The target was the fibrinogen C-terminal domain-containing protein from Mytilus.

Target sequence: MPREPAYYCVPLPIKLSESSTRNNFIHLLTSTGNYKLYIHLEDFKGNSAYAEYFEFSLGNSATHYRLEVDGYCGTAGNSMKYHNGMMFSTKDKDNDINQNSCAQIYKGAWWFKRCHSSNLNGKYLGGQHSNYAKGIIWNTWTGGFYSLKSTRMMIKRH

Starting binder: QSKKEKVLDDEFVLGPSPEDYKKYGSDAIIFITKNGVAVTEDKDGTLKVRDKNGEVVGTASSDKELLDKFLDYLLKEKEKNQ

In silico complex, binder last:
């Protein structure tokens, strides 16, 4: 069978060890050349959208895997621009610039700021809901009251 | 798609599916490619490169060693399938 787009987070928060190894591996990989980030999004009505960033890398552990994205192209809008330059936060490690931990409030692990315009590790709330920004969101496409059906993040050397 | 993209057909999925977790038991999935080659970490902290069938084809004790072995395996598979 063809590979299906991944459900992008396990329901459990990414453990610190898992996120550190994954982010360090991504850092090492994106240090070998120029990588682009491609994000595919689907809603519950059959619509899809995408965002592509022709420059993508993560900093090393000393930077707390700081996000670098640039060169946006796509139909979903540039929700990741808000997060550019932010450190990676988990429920166990608060590296955001908010007074309280965004990762604890909004679930998951992400490059939170104060707090987010995107969160593909958010709670799977199944479409329209009343819990602002707590779902799997891409604010510039479907807003903060809509939790997406599926998402896929991929990186590719170019 | 250009030849360059086909030669660099190393897309990395950053959010593995529940089916991916079933394939690797209790090992943590660190990375998985579009073609199913995976990097996993066991409970002892041993890092593994796994082929598309889930079979271990390399192990590593550091993230840098893991990356080297992962890329080497991907290149060998690309050359074998070209």
């Amino acid at each position: 069978m063809p590979r299906e787009p991944a459900y992008y987070c396990v329901p459990l928060p990414i453990k610190l060890s898992e996120s550190s190894t994954r982010n360090n591996f991504i850092h090492l990989l994106t240090s070998t050349g120029n990588y682009k980030l491609y994000i595919h999004l689907e809603d519950f009505k059959g619509n899809s959208a995408y965002a592509e960033y022709f420059e993508f890398s993560l900093g090393n552990s000393a930077t707390h895997y700081r996000l670098e994205v640039d060169g946006y192209c796509g139909t979903a809008g540039n929700s990741m621009k808000y997060h550019n330059g932010m450190m990676f936060s988990t429920k166990d490690k608060d590296n955001d610039i908010n007074q309280n931990s965004c990762a604890q409030i909004y679930k998951g692990a992400w490059w939170f700021k104060r707090c987010h315009s995107s969160n593909l590790n958010g709670k799977y709330l199944g479409g329209q809901h009343s819990n602002y920004a707590k779902g799997i969101i891409w604010n510039t496409w479907t807003g903060g009251f809509y939790s997406l059906k599926s998402t896929r993040m991929m990186i590719k050397r170019h | 798609q250009s030849k360059k993209e086909k030669v660099l057909d190393d897309e990395f999925v950053l959010g593995p599916s529940p089916e991916d977790y079933k394939k690797y038991g209790s090992d943590a999935i660190i990375f998985i490619t579009k073609n199913g080659v995976a990097v996993t970490e066991d409970k002892d902290g041993t890092l593994k490169v796994r082929d598309k069938n889930g079979e271990v084809v390399g192990t590593a004790s550091s993230d840098k060693e893991l990356l080297d072995k992962f890329l080497d395996y991907l290149l060998k598979e690309k050359e074998k399938n070209q």

All structures and binding outcomes here are predictions from modeled interfaces, not measurements.

## Round 1

I30R + E41R + K64F was applied to the starting design, the first template. Binder Ile30 had packed on target Thr21 and Arg22, while Glu41 and Lys64 only grazed the target. Predicted binding was reduced. No reliable pose emerged; added positive charge near target Arg22 may have been unfavorable.

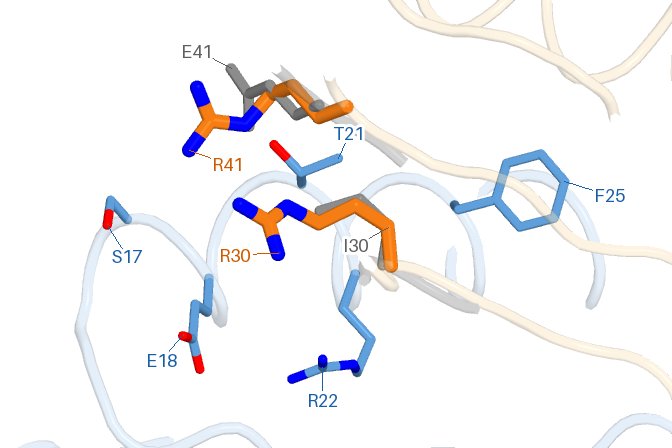
I30R and E41R near target Thr21 and Arg22, with old side chains gray, new ones orange and target residues blue. Dashes in these pictures mark polar contacts in a single prediction; a bond that most other predictions lack is treated as absent in the text.

## Round 2

E11K + L47F replaced Glu11, which lay against target Met154 and Lys156, and Leu47, which brushed target Thr21. Predicted binding was essentially unchanged. Lys11 kept only Met154 while Phe47 packed on Thr21, so a small loss and gain may have canceled.

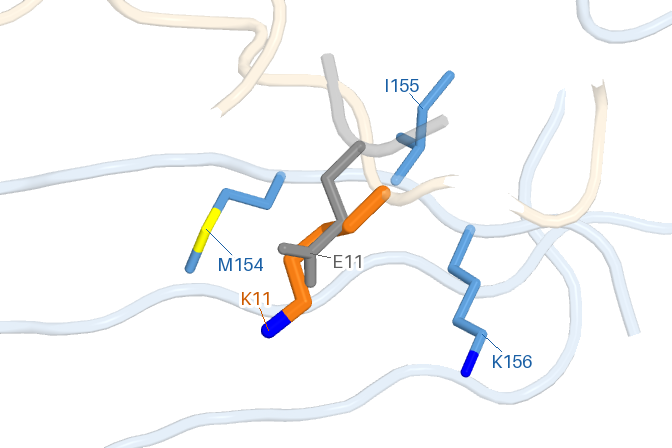
E11K beside target Met154, Ile155 and Lys156.

## Round 3

In L8F + I32M + F70I, Leu8 had touched target Arg157, Phe70 had touched target Phe25, and Ile32 had no steady partner. The variant was expected to be a weaker binder. Its placement was uncertain, and no single substitution could be blamed.

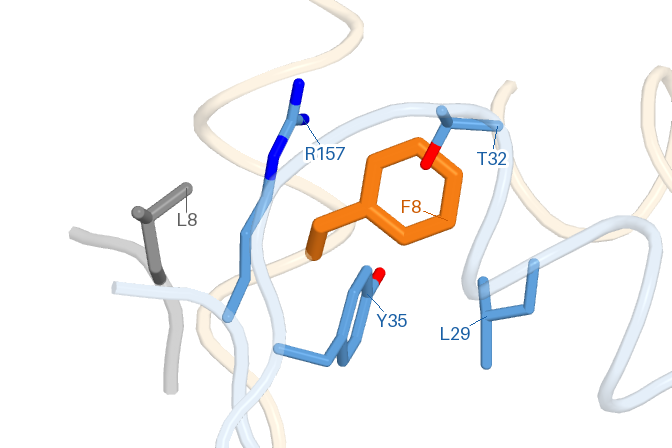
L8F, laid onto the template pose, near target Leu29, Tyr35 and Arg157.

## Round 4

D10Q + L71Y altered Asp10, which skimmed target Ile155 and Lys156, and Leu71, which made no lasting contact. Predicted binding stayed about level. Both new residues touched the target only lightly. The pose shifted, exchanging some contacts for others with no apparent net benefit.

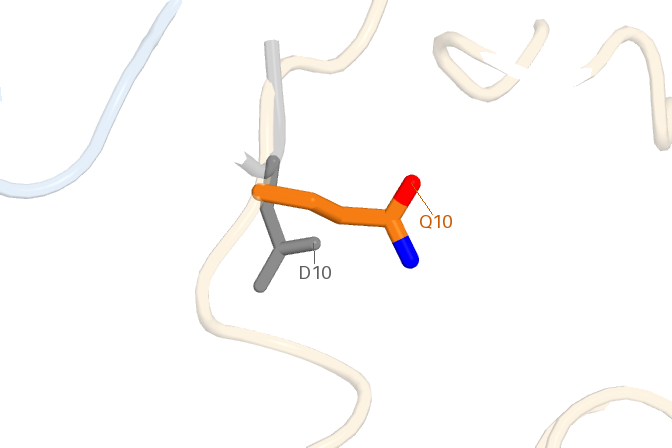
D10Q, with no target residue close enough to be drawn.

## Round 5

E5L + L8R + L66D replaced Glu5, which lacked a steady contact, and two leucines that packed on target Arg157 and Phe25, respectively. Predicted binding was sharply reduced. No dependable pose was found. Arg8 beside a like charge and Asp66 against an aromatic ring were both plausible causes.

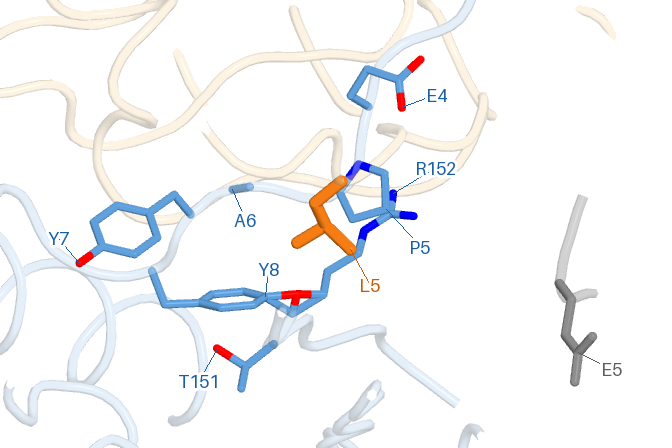
E5L, laid onto the template pose, near target Tyr7, Tyr8 and Arg152.

## Round 6

I30L + L47I swapped isomers at binder positions that both touched target Thr21, the second only faintly. The variant was expected to bind about as well as the template. Despite a pose shift, Leu30 retained Thr21 and Arg22, and Ile47 packed on Thr21. Preserved size and hydrophobicity probably explained the tolerance.

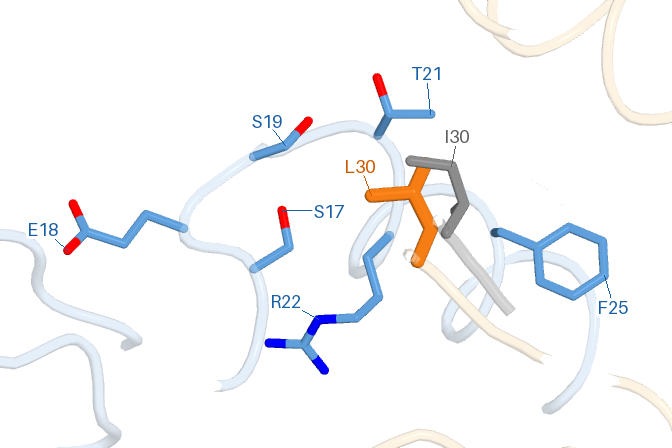
I30L beside target Thr21, Arg22 and Phe25.

## Round 7

F12I + G15N changed the binder loop. Phe12 had packed on target Leu29, Tyr35 and Ile155, while Gly15 barely reached target Tyr8. Predicted binding improved, and this became the template.

Ile12 kept only Ile155, including their backbone hydrogen bond. Asn15 packed on target Ile14, Arg152 and Met153 and hydrogen-bonded to Thr151 and the Met153 backbone. An amide can supply such bonds where glycine has no side chain, so Asn15 likely drove the gain, although it was not tested alone.

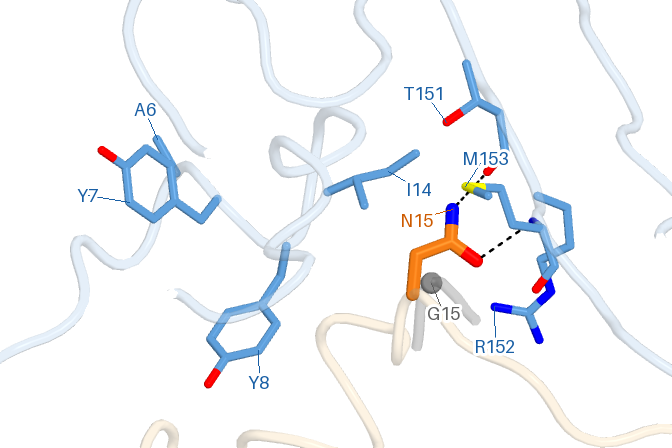
G15N near target Ile14, Thr151, Arg152 and Met153.

## Round 8

D9E + N15V + K22R replaced that hydrogen-bonding asparagine, along with Asp9, which grazed target Lys156, and Lys22, which had no stable partner. A weaker binder was predicted. Val15 packed on target Leu16, Arg152 and Met153 but lost the hydrogen bonds. This was the likely cost, as Glu9 and Arg22 behaved like their predecessors.

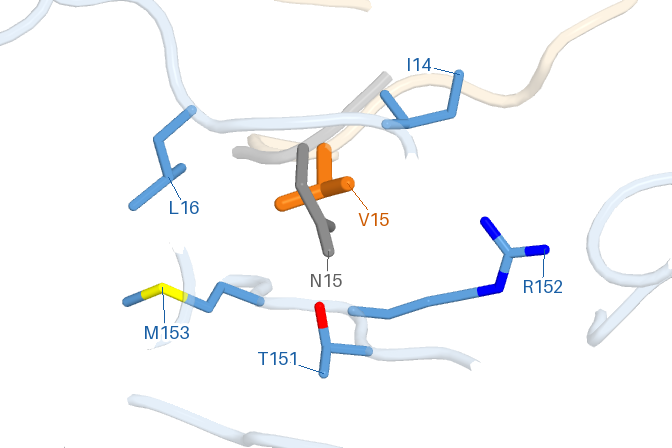
N15V near target Leu16, Thr151, Arg152 and Met153.

## Round 9

L14Y + V39W enlarged two binder residues. Leu14 had packed on target Ile26, Met153 and Ile155 and shared a backbone hydrogen bond with Met153; Val39 touched target Phe25. Predicted binding changed little.

The pose shifted: Tyr14 moved to target Arg152 and Met154, and the loop lost its backbone bonds to Met153 and Ile155. Trp39 additionally reached target Leu29, which may have helped compensate.

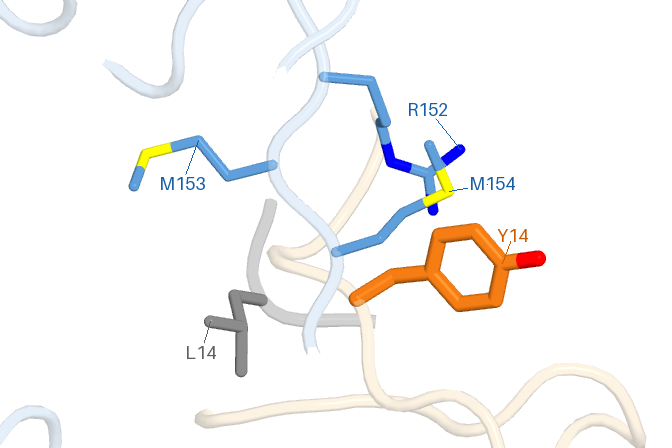
L14Y near target Arg152, Met153 and Met154, with the old binder laid onto the new pose.

## Round 10

L14Q + D63W replaced the same leucine and Asp63, which hydrogen-bonded to target Asn24 and touched Phe25. Predicted binding fell steeply. The binder could not be placed with confidence. Glutamine probably suited the nonpolar site poorly, though the bulky Trp63 may also have interfered.

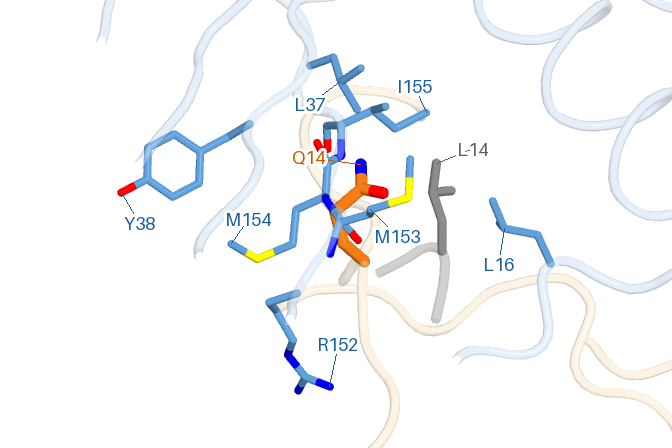
L14Q, laid onto the template pose, near target Leu16, Met153 and Ile155.

## Round 11

V13I + P16Y + F70W came next. Val13 had packed on target Arg152 and Met154, Pro16 had brushed target Arg22, and Phe70 had no steady contact in this template. The variant was expected to be a stronger binder and became the template.

Ile13 kept both partners, Tyr16 lightly touched the target loop around Lys15, and Trp70 packed on target Phe25 and Leu29. The larger indole may have bridged a gap, while removing proline freed a backbone amide for hydrogen bonding.

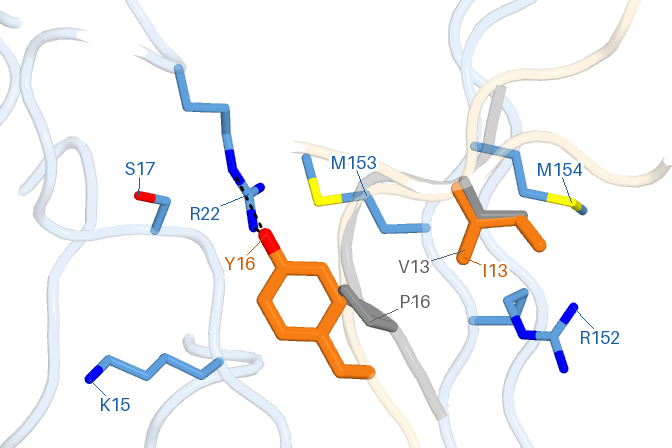
V13I and P16Y near target Lys15, Arg22, Arg152 and Met154.

## Round 12

L14Y + E19V + K64I revisited Leu14, now packed on target Leu16, Ile26 and Met153 and backbone-bonded to Arg22 and Met153. Glu19 had no steady partner, and Lys64 grazed target Leu28. Predicted binding was greatly reduced.

Tyr14 again moved to target Arg152 and Met154, and the loop's backbone pairing was lost. The ring probably did not fit leucine's site, and Val19 and Ile64 added no contacts to offset the loss, as Trp39 may have done earlier.

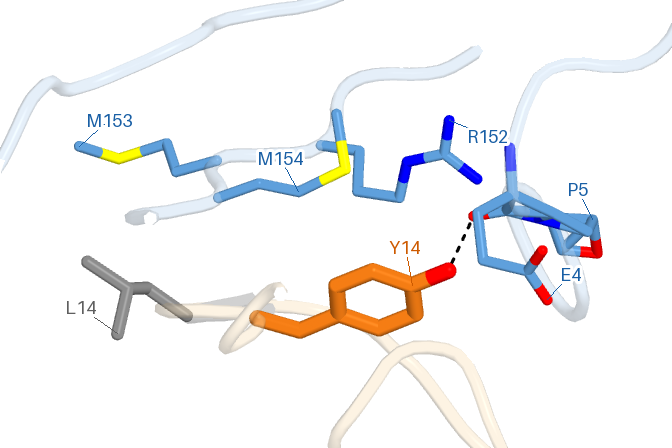
L14Y near target Arg152, Met153 and Met154, with the old binder laid onto the new pose.

## Round 13

N15H + L66S replaced Asn15, bonded to target Thr151 and Met153, and Leu66, packed on target Phe25. A much weaker binder was predicted. No trustworthy pose resulted. Histidine may not have reproduced the amide's geometry, and serine offered little nonpolar surface.

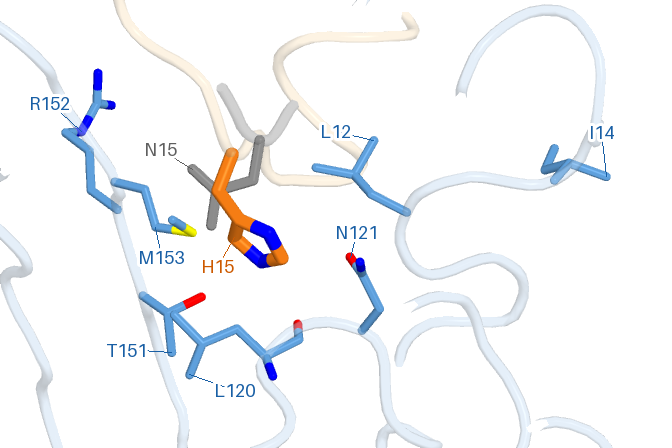
N15H near target Ile14, Thr151, Arg152 and Met153.

## Round 14

E11S + L14I shortened Glu11, which packed on target Lys156, and moved the branch point of Leu14, which sat against target Leu16, Ile26 and Met153. Predicted binding was reduced.

Ser11 barely reached Lys156. Ile14 kept its backbone bonds but traded Leu16 for Ile155, and in the shifted pose binder Asn15 lost its bond to the target Thr151 backbone. Either substitution could have loosened the loop.

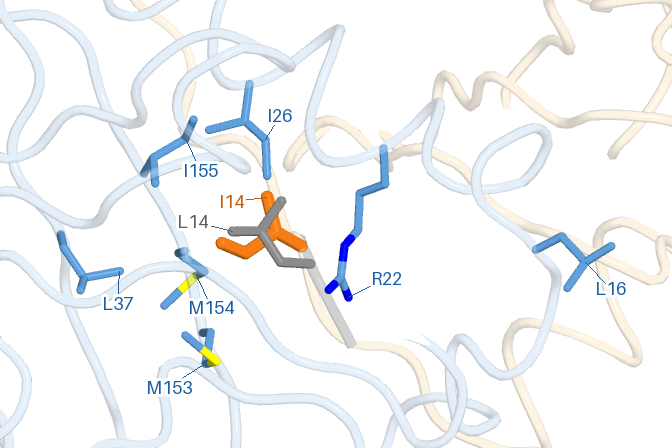
L14I among target Leu16, Ile26, Met153 and Ile155.

## Round 15

In E5D + I12Y + F31M, Glu5 had formed a salt bridge with target Arg157, Ile12 had contacted only target Ile155, and Phe31 only target Phe25. Predicted binding improved, making this the template.

Asp5 kept the salt bridge. Tyr12 retained Ile155 and recovered the Leu29 and Tyr35 contacts once made by Phe12, while Met31 spanned target Phe25, Ile26 and Leu29. An aromatic ring and a flexible chain probably filled this hydrophobic surface better together.

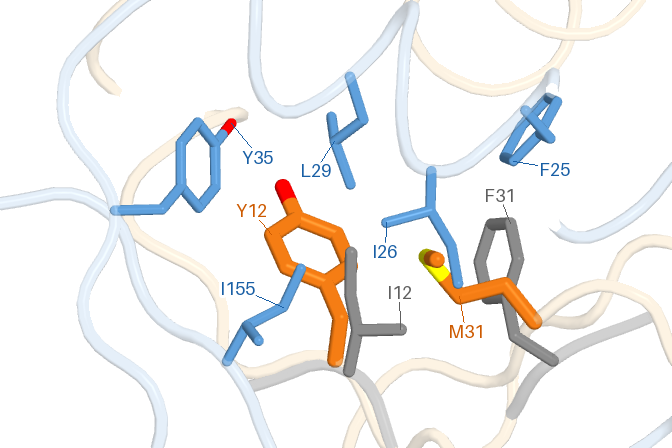
I12Y and F31M against target Phe25, Ile26, Leu29, Tyr35 and Ile155.

## Round 16

Y16I + I30P + N35D replaced Tyr16, backbone-bonded to target Lys15, Ile30, packed on target Thr21 and Phe25, and Asn35, which had no steady partner. The variant was expected to bind far more weakly.

Ile16 lost the backbone bond, and Asp35 gained no contact. Pro30 still packed on the target, but proline lacks an amide hydrogen and may have destabilized the binder strand.

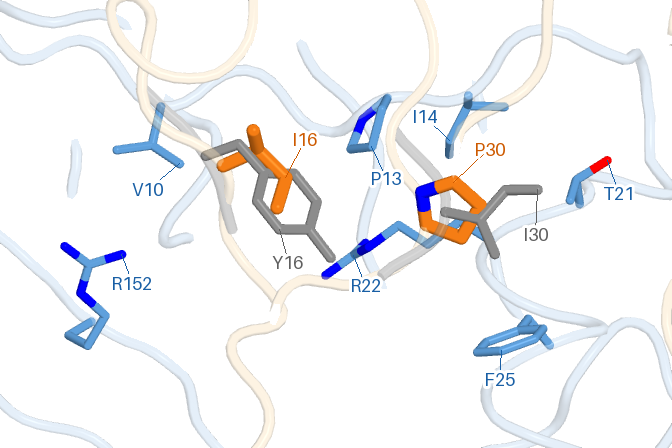
I30P and Y16I near target Pro13, Thr21, Arg22 and Phe25.

## Final design

The best design came from round 15. It carried E5D + F12Y + V13I + G15N + P16Y + F31M + F70W and was predicted to bind far better than the start, with a confidently modeled interface.

Final binder: QSKKDKVLDDEYILNYSPEDYKKYGSDAIIMITKNGVAVTEDKDGTLKVRDKNGEVVGTASSDKELLDKWLDYLLKEKEKNQ

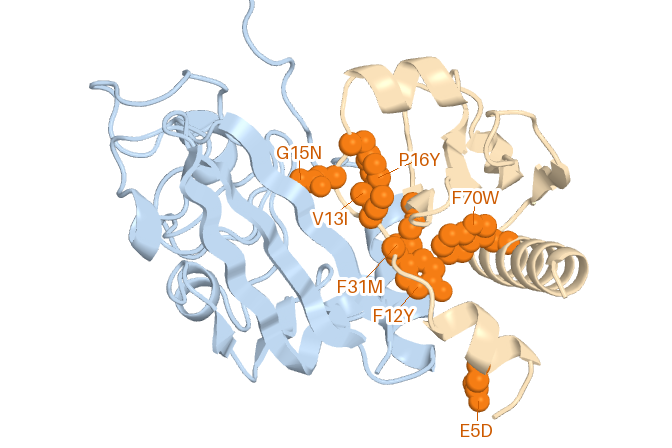
The final complex, with the target pale blue, the binder pale orange and side chains differing from the start as orange spheres.

## What the predictions favor

The predictions favored a binder loop paired with the target strand, through backbone bonds from binder positions 12 and 14 to target Ile155 and Met153. The preferred side chains were an aromatic at 12, leucine at 14 and asparagine at 15, the last bonding to target Thr151 and Met153. Binder Tyr16 added a backbone bond to target Lys15, and Asp5 paired with target Arg157.

The target helix around Phe25 and Leu29 favored nonpolar cover from binder Ile30, Met31, Val39, Leu66, Leu67 and Trp70, bordered by hydrogen bonds from binder Glu41 and Asp63.

Because substitutions were always combined, the cautions remain inferences. The predictions argued against replacing binder Leu14 or Asn15, and against arginine or proline at 30, phenylalanine or arginine at 8, and small polar residues at 66.